Researcher: What stands out on this target is a glutamate in a loop, the only acidic residue in a site that is otherwise mostly greasy strand residues, with a few basic ones around them. What is the protein, and what are we starting from?

Modeller: It is a murein hydrolase activator of the EnvC family, from an unclassified Cupriavidus; the chain may be one domain of it. Proteins of this family switch on enzymes that cut the bacterial cell wall during division. The binder is a nanobody. Both chains are numbered sequentially as shown.

Target sequence: SASRPPASSIRLQWPADGRVTAGFSPPASKGLSIAVPANGTVRAAAAGRAIHVGNLRGYGMLVIVKHSDDWLTVYGNLDQPLVTEGAQVSAGQDVGRMGASPSELHFEVRGNGKPVDPAAYLPSRG

Starting binder sequence: EVQLQASGGGLVQPGGSLRLSCAASGIIVQTYDMSWYRQAPGKQREVVATIDILGSAYYQDSVEGRFTISRDMAKNTVYLQMNSLKPEDTAVYFCNARRPSDPSLQYWGQGTQVTVSS

Backbone model:
């Protein structure tokens, strides 16, 4: 049987302003790819605590923000983190910087440890 | 003080099942890569299964399809469900926690004996 998202919802803001270049399609993609200009920064999608800052096998340099017992967000393919492990972060706070060439942020939302489609929790872009 | 308390070992017939538990204190399991290792007499300790901080599971080839690693965040506990056990699975099993951002930060639990014999 398929896992369900948590009953509590979360409201996220976009971590970056660029186009979504790849969508959620597990197992191949567990999140979104979002275009970011060279040296651009990416922002926390909600307030929380940075529970991991550094490399992770299969993800490269990333930041993971824990929002509650139910919700995490993942900010991957970063050149440089802009927060320290353990730090409290505010919604919209810069958490990472992309490299010298245009690149794509890898953005995941985890509900009860499972990847979920981030589009379900982000505002519509009008 | 960090403690990883492994339990659930025992004697079981081939084809049987056991569930190992690793209760952690002094750390939060979500922020560590959690692994089960095993060591048979006269052999080197080898990794059997790992669950990373994002919940992705990885297995040694010889146990894939038979063993399942999982976590219970509320109990701060990691499990290894071992099915279709074989005599070659006989070993002392150890729980390990390793910080992915600094792999030199790691902790080991005491072992729990698993014996598979007819």
């Amino acid at each position: 049987s398929a896992s369900r998202p948590p009953a509590s919802s979360i409201r996220l803001q976009w971590p970056a302003d660029g186009r979504v270049t790849a969508g959620f399609s597990p197992p191949a993609s567990k999140g979104l790819s979002i275009a970011v200009p060279a040296n651009g920064t990416v922002r926390a999608a909600a307030a929380g605590r940075a529970i991991h800052v550094g490399n992770l096998r299969g993800y490269g340099m990333l930041v993971i923000v824990k929002h509650s017992d139910d919700w995490l967000t993942v900010y991957g393919n970063l050149d440089q983190p802009l927060v320290t492990e353990g730090a409290q972060v505010s919604a919209g706070q810069d958490v990472g910087r992309m490299g010298a060439s245009p690149s794509e942020l890898h953005f995941e939302v985890r509900g009860n440890g499972k990847p979920v489609d981030p589009a379900a929790y982000l505002p519509s872009r009008g | 003080e960090v403690q990883l308390q492994a339990s659930g070992g025992g004697l079981v017939q081939p084809g049987g099942s056991l569930r190992l538990s690793c209760a952690a204190s002094g750390i939060i399991v979500q922020t560590y890569d959690m692994s089960w290792y095993r060591q048979a007499p006269g052999k080197q300790r080898e990794v059997v299964a790992t669950i990373d901080i994002l919940g992705s599971a990885y297995y040694q080839d010889s146990v894939e399809g038979r063993f399942t690693i999982s976590r219970d965040m509320a109990k701060n506990t990691v499990y290894l469900q071992m099915n279709s056990l074989k005599p070659e699975d006989t070993a002392v099993y150890f729980c390990n926690a390793r910080r992915p951002s600094d792999p030199s930060l790691q902790y080991w639990g005491q072992g729990t004996q698993v014996t598979v014999s007819s």

Researcher: Where do the two meet, and how far can I trust the answers?

Modeller: The glutamate is the target's Glu85. Beside it, the target's Ile51, Leu56, Ile64 and Val74 form a hydrophobic surface, with Lys66, Arg57 and Arg110 adding positive charge. The binder brings its three CDR loops. Nothing here is measured: structures and binding changes alike come from a computational model that scores predicted interfaces.

Researcher: Take aspartate 33 to serine, in CDR1. What is the expected effect on binding?

Modeller: In the starting design, the binder's Asp33 only grazes the target's Leu56. Binding is likely improved relative to the start, so this becomes the working design. Ser33 makes no lasting contact of its own. Perhaps a charge beside a greasy leucine is simply better removed.

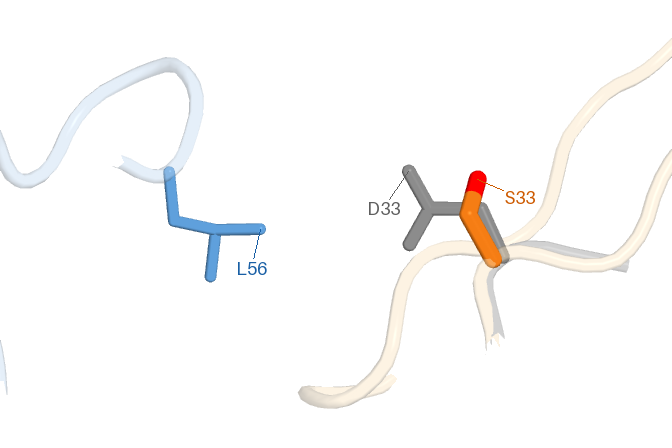
Aspartate 33 to serine near the target's Leu56, with the old side chain in gray, the new one in orange and the target in blue. The close-ups each come from a single predicted structure, whose polar contacts are dashed; the text follows the consensus of the predictions, so the two can differ.

Researcher: Next, a pair: isoleucine 53 to serine in CDR2 and arginine 99 to lysine in CDR3. I'm tempted to drop it. Would I miss a better binder?

Modeller: Ile53 sits against the target's His52, Leu56 and Ile64. Arg99 forms a salt bridge with Glu85, and its side chain hydrogen-bonds to the backbone of Ile51. Drop the pair; predicted binding falls steeply, and the working design stays. Ser53 keeps only His52, through contact and a hydrogen bond, while Lys99 hardly reaches Glu85. A small polar serine probably fills the greasy site poorly, but the pair can't be split.

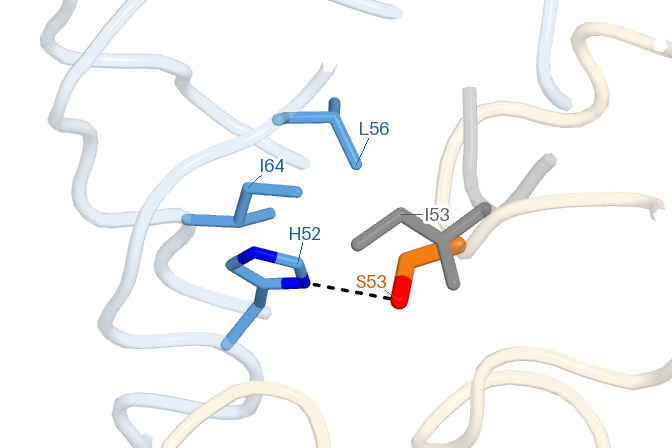
Isoleucine 53 to serine, with the target's His52, Leu56 and Ile64.

Researcher: Two in CDR2: aspartate 52 to valine and tyrosine 58 to phenylalanine. Helps, hurts or neutral?

Modeller: Asp52 lightly touches the target's Leu56 and Arg57, and Tyr58 lies against Arg57. The model says it hurts, badly, so we keep the working design. Yet Val52 rests on Leu56 and Phe58 still covers Arg57, so the contacts don't explain the size of the drop. Losing a negative charge near Arg57 is one possible reason.

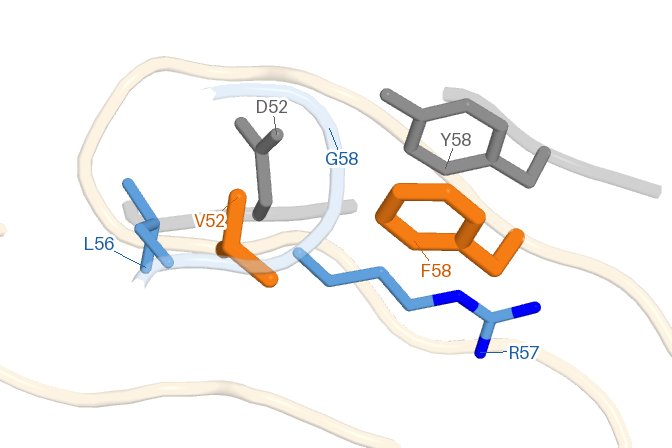
Aspartate 52 to valine and tyrosine 58 to phenylalanine, beside the target's Leu56 and Arg57.

Researcher: What should I expect from aspartate 52 to serine with leucine 54 to phenylalanine?

Modeller: Leu54 is buried among the target's Leu56, Tyr59, Ile64 and Val74, and its backbone hydrogen-bonds to Arg110. Asp52 has the same light touches as before. Binding is likely much impaired relative to the working design, which stands. The model can't place either new side chain reliably. Phenylalanine's extra size may not suit this pocket, though serine 52 could share the blame.

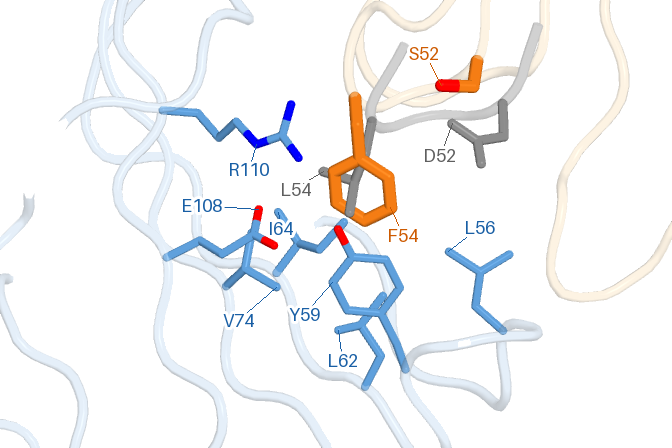
Leucine 54 to phenylalanine and aspartate 52 to serine, with target residues including Leu56, Ile64, Val74 and Arg110.

Researcher: Tyrosine 58 to proline plus serine 101 to arginine, the second in CDR3. Would leaving this design out cost me a better binder?

Modeller: Tyr58 covers the target's Arg57, and Ser101 hydrogen-bonds to Glu85. No, leave it out; a large loss is predicted, and the working design is unchanged. Neither new residue gets a trustworthy position. Proline lacks the aromatic ring that lay over Arg57, which may be part of the problem, but the contacts can't apportion the loss.

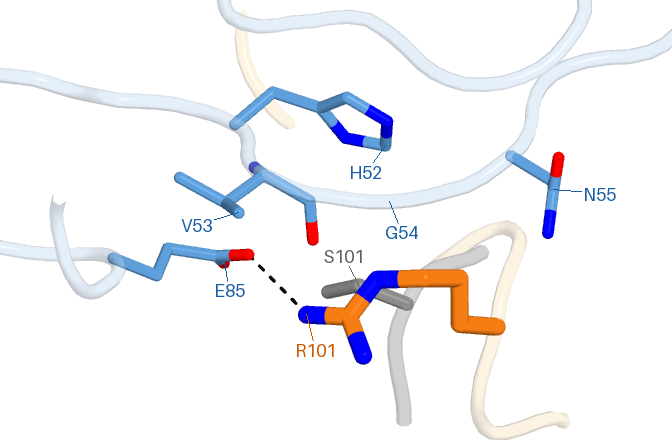
Serine 101 to arginine, near the target's His52 and Glu85.

Researcher: Rate serine 56 to alanine, in CDR2.

Modeller: Ser56 just brushes the target's Lys30. Neutral, by the model's estimate: about the same binding, so the working design is not replaced. Ala56 has no lasting contact, and it seems there was little to lose.

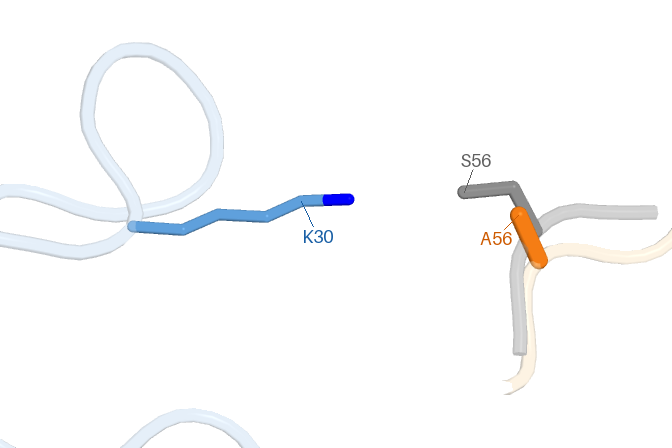
Serine 56 to alanine, near the target's Lys30.

Researcher: Back to CDR1, with valine 29 to isoleucine and glutamine 30 to glutamate. How should binding compare?

Modeller: Val29 has no lasting contact with the target. Gln30 hydrogen-bonds to Lys66 and rests on Leu72. Binding is likely improved, and this design becomes the working one. Glu30 now forms a salt bridge with Lys66 and also lies against Ile51. Opposite charges offer a plausible reason, although isoleucine 29, still without a contact, was never tested apart.

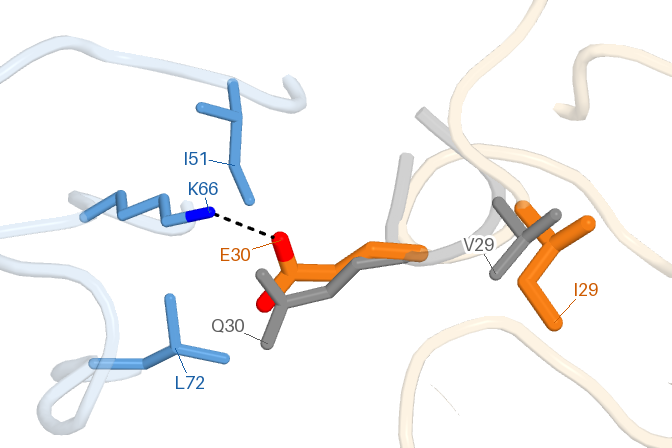
Glutamine 30 to glutamate and valine 29 to isoleucine, with the target's Ile51, Lys66 and Leu72.

Researcher: Arginine 99 to lysine returns, now with aspartate 102 to asparagine. Should I drop it?

Modeller: Arg99 holds its salt bridge with the target's Glu85, while Asp102 makes no lasting contact. Keep it; it is predicted to bind better, and it becomes the working design. Lys99 preserves the salt bridge and Asn102 still touches nothing steadily. The contacts therefore don't explain the gain, or say which mutation brings it.

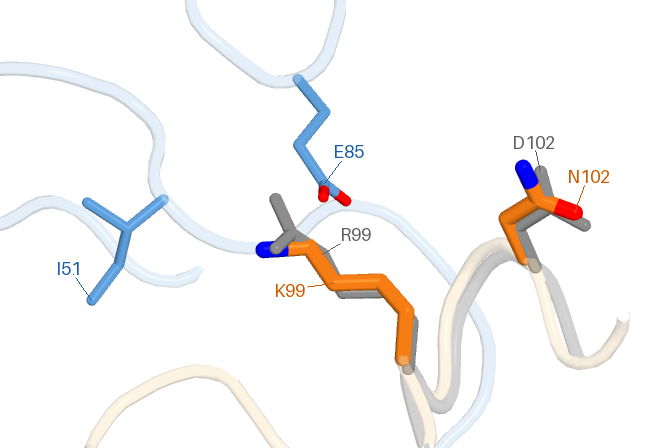
Arginine 99 to lysine and aspartate 102 to asparagine, with the target's Ile51 and Glu85.

Researcher: Tyrosine 58 to glutamate, alone. An acid facing the target's Arg57: help, harm or neither?

Modeller: Tyr58 lies against that arginine. The prediction is that it hurts, and the working design holds. Glu58 does form a salt bridge with Arg57. Apparently the charge pair doesn't make up for the lost aromatic contact.

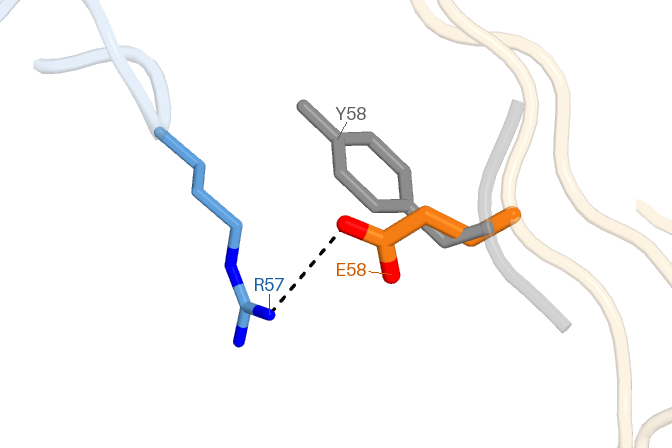
Tyrosine 58 to glutamate, facing the target's Arg57.

Researcher: Isoleucine 53 to alanine, also alone. What is the likely outcome?

Modeller: Ile53 still nestles against the target's His52, Leu56 and Ile64. Binding is likely impaired, by a wide margin, so the working design remains. Ala53 has no dependable placement. Alanine is probably too small to fill the space, and with no second mutation the predicted loss belongs to this position.

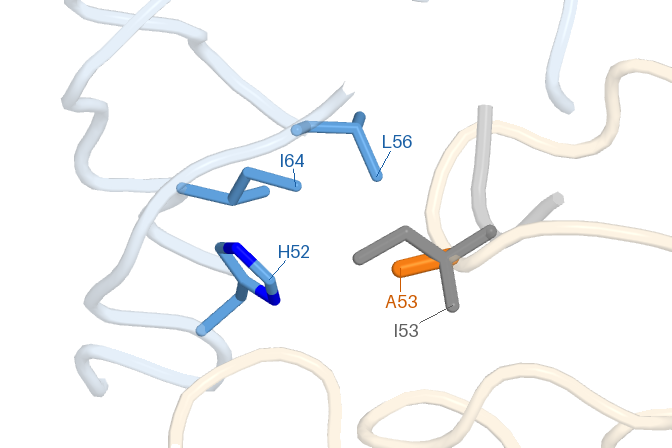
Isoleucine 53 to alanine, with the target's His52, Leu56 and Ile64.

Researcher: Threonine 31 to valine in CDR1, with tyrosine 58 to arginine. Am I passing up a better binder if I skip it?

Modeller: Thr31 rests on the target's Ile51, and Tyr58 on Arg57. No, skip it; predicted binding declines, and we stay with the working design. Val31 keeps Ile51, and the binder's Pro100 gains Leu56. Arg58 still touches Arg57, but two positive charges now sit close together, and their repulsion is a likely cost.

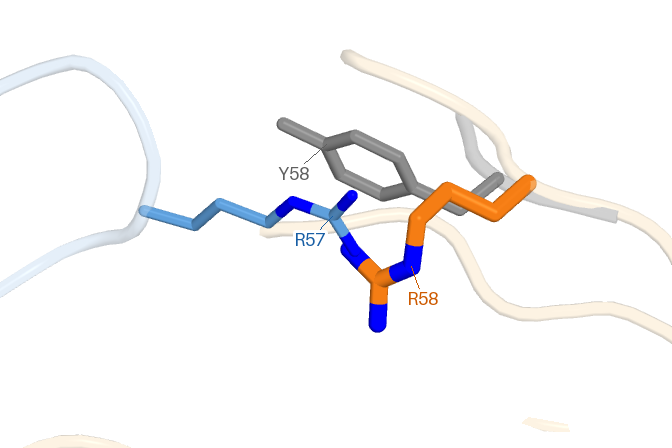
Tyrosine 58 to arginine, beside the target's Arg57.

Researcher: Two tyrosines in CDR2: aspartate 52 to tyrosine and serine 56 to tyrosine. Your rating?

Modeller: Asp52 now sits against the target's Leu56, and Ser56 just reaches Lys30. Hurts, and severely, in the model's view; the working design is kept. Neither tyrosine settles into a credible position. Position 52 loses its negative charge again, as it did with valine and serine, but the added bulk could matter too.

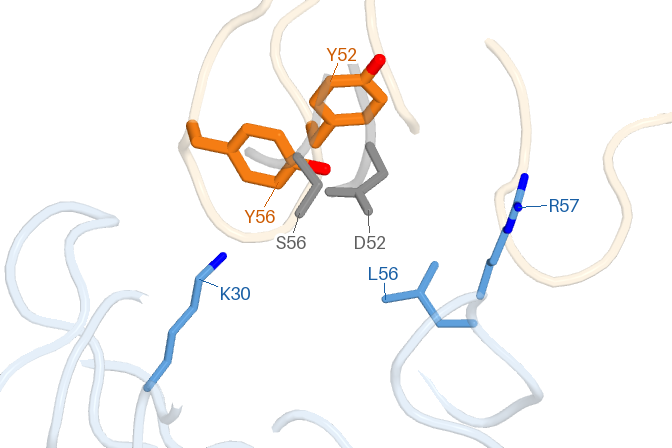
Aspartate 52 to tyrosine and serine 56 to tyrosine, near the target's Lys30, Leu56 and Arg57.

Researcher: Leucine 54 to glycine with tyrosine 58 to asparagine. Better or worse than what we have?

Modeller: Leu54 fills the pocket around the target's Leu56, Tyr59, Ile64 and Val74, and also touches Arg110, to which its backbone hydrogen-bonds. Tyr58 covers Arg57. Binding is likely far weaker than in the working design, which stays. The binder also shifts to a different pose, where the Gly54 backbone hydrogen-bonds to Arg57 and Asn58 has no lasting contact. Glycine has no side chain to fill the pocket, a probable cause.

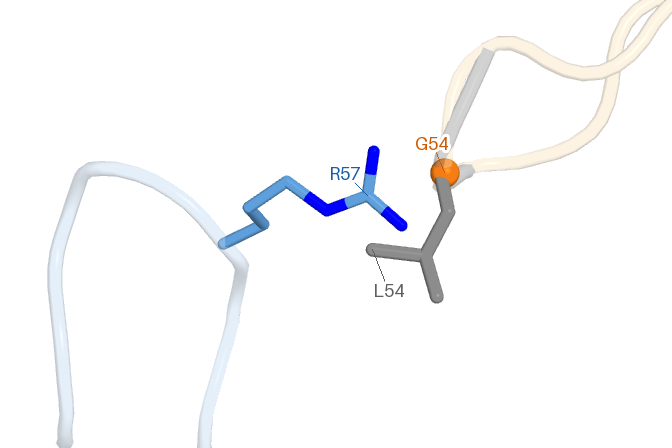
Leucine 54 to glycine near the target's Arg57, with the old binder laid onto the new pose.

Researcher: Threonine 31 to lysine and tyrosine 58 to aspartate. Is this one worth keeping?

Modeller: Thr31 touches the target's Ile51 and Tyr58 its Arg57. No, let it go; a steep decline is predicted, and the working design carries on. Both new residues lose their lasting contacts, and a new hydrogen bond from the binder's Ser56 to Lys30 doesn't compensate. Lysine's charge is a poor match for Ile51, but the two mutations can't be separated.

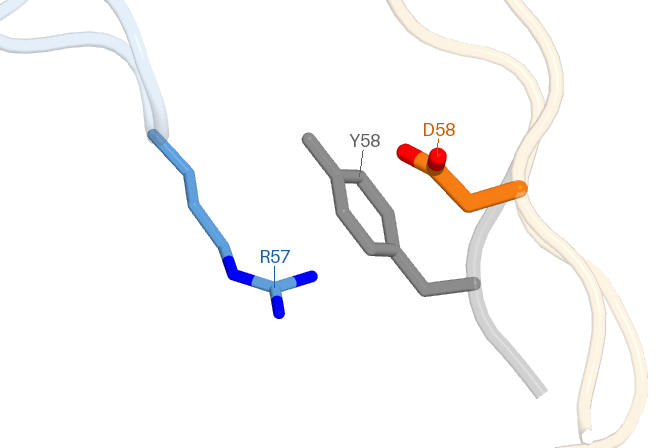
Tyrosine 58 to aspartate, near the target's Arg57.

Researcher: Threonine 31 to valine again, this time with leucine 54 to phenylalanine. Helps, hurts, neutral?

Modeller: Thr31 lies on the target's Ile51, and Leu54 occupies its greasy pocket with the backbone hydrogen bond to Arg110. Expect it to hurt a great deal; the working design survives. Val31 keeps Ile51, and Phe54 touches everything Leu54 did. But that backbone hydrogen bond is gone, Tyr58 leaves Arg57 and Pro100 leaves His52. The larger ring may be displacing its surroundings.

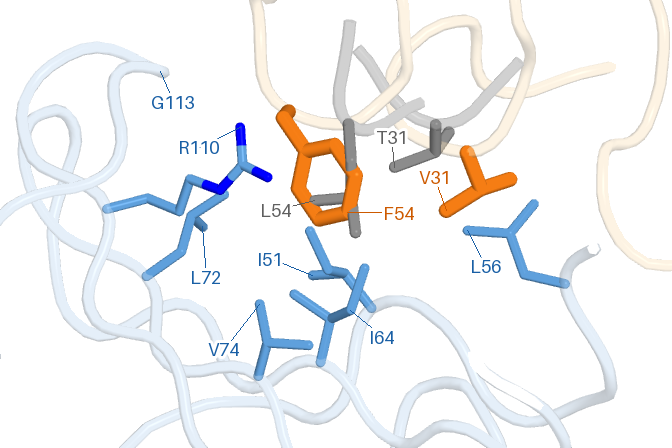
Leucine 54 to phenylalanine and threonine 31 to valine, with target residues including Ile51, Leu56, Ile64 and Arg110.

Researcher: Lysine 99 to tyrosine, on its own. What does the model expect?

Modeller: Lys99 forms the salt bridge with the target's Glu85. Binding is likely heavily impaired, and the working design stands. Tyr99 does touch Glu85 and hydrogen-bond to it, but a neutral side chain can't replace the salt bridge, the likeliest reason for the loss.

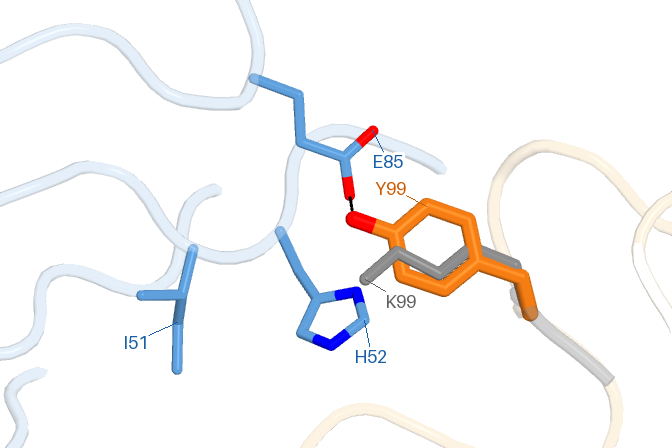
Lysine 99 to tyrosine, with the target's Ile51, His52 and Glu85.

Researcher: Aspartate 52 to isoleucine and tyrosine 58 to histidine. Do I lose a good binder by dropping it?

Modeller: Asp52 sits against the target's Leu56, Tyr58 against Arg57. No, drop it; the predicted loss is large, and the working design is untouched. Neither Ile52 nor His58 holds a lasting contact, though Pro100 gains Leu56. Losing both contacts probably contributes, in unknown shares.

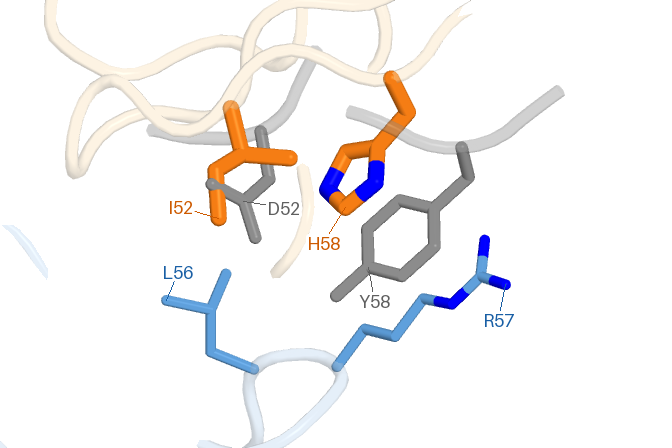
Aspartate 52 to isoleucine and tyrosine 58 to histidine, near the target's Leu56 and Arg57.

Researcher: Lysine 99 back to arginine, with serine 101 to threonine. How do you rate it?

Modeller: Both residues engage the target's Glu85, Lys99 by a salt bridge and Ser101 by a hydrogen bond. Hurts, strongly, according to the model, so the working design is retained. Arg99 keeps the salt bridge, while Thr101 only skims Glu85 and its neighbours. The missing hydrogen bond is a reasonable suspect, but arginine's part isn't isolated.

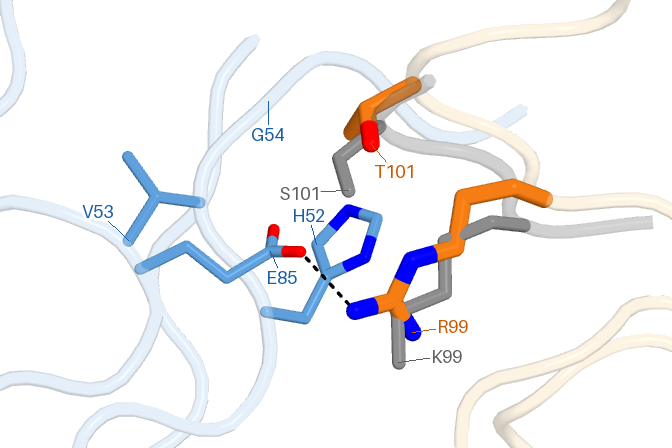
Serine 101 to threonine and lysine 99 to arginine, near the target's His52 and Glu85.

Researcher: So which design comes out best overall?

Modeller: The one carrying serine 33, isoleucine 29, glutamate 30, lysine 99 and asparagine 102. It is predicted to bind far better than the start, with moderate confidence in its interface.

Final binder sequence: EVQLQASGGGLVQPGGSLRLSCAASGIIIETYSMSWYRQAPGKQREVVATIDILGSAYYQDSVEGRFTISRDMAKNTVYLQMNSLKPEDTAVYFCNARKPSNPSLQYWGQGTQVTVSS

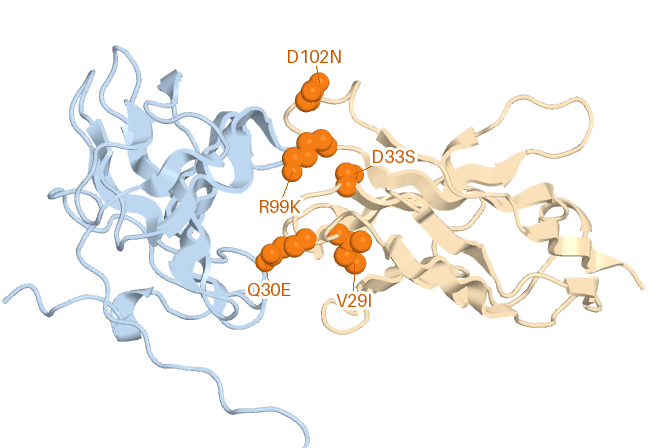
The whole final complex, target in pale blue and binder in pale orange, with the side chains that differ from the start as orange spheres.

Researcher: What does this target want from a binder?

Modeller: The predictions favor a greasy centre ringed by matched charges. At the centre, isoleucine 53 and leucine 54 fill the target's hydrophobic surface. Alanine alone at 53 is costly; at 54, phenylalanine and glycine both fail, though always with a partner mutation.

Around it, keep a positive side chain at 99 for Glu85; whether lysine beats arginine is unsettled. An acid at 30 suits Lys66, though it arrived with isoleucine 29. Keep aspartate 52 and serine 101, since every replacement tried does badly, but always in company. Tyrosine 58 should stay over Arg57: glutamate alone is worse, and no paired replacement does well.

Serine is favored over aspartate at 33, and position 56 tolerates alanine. At 31, valine keeps the contact with Ile51 and lysine loses it, but neither was tested alone. Avoid shrinking the greasy residues, crowding the pocket at 54, or placing positive charge beside Arg57. A new contact or salt bridge doesn't guarantee better predicted binding, and whether any of these designs really binds remains unknown.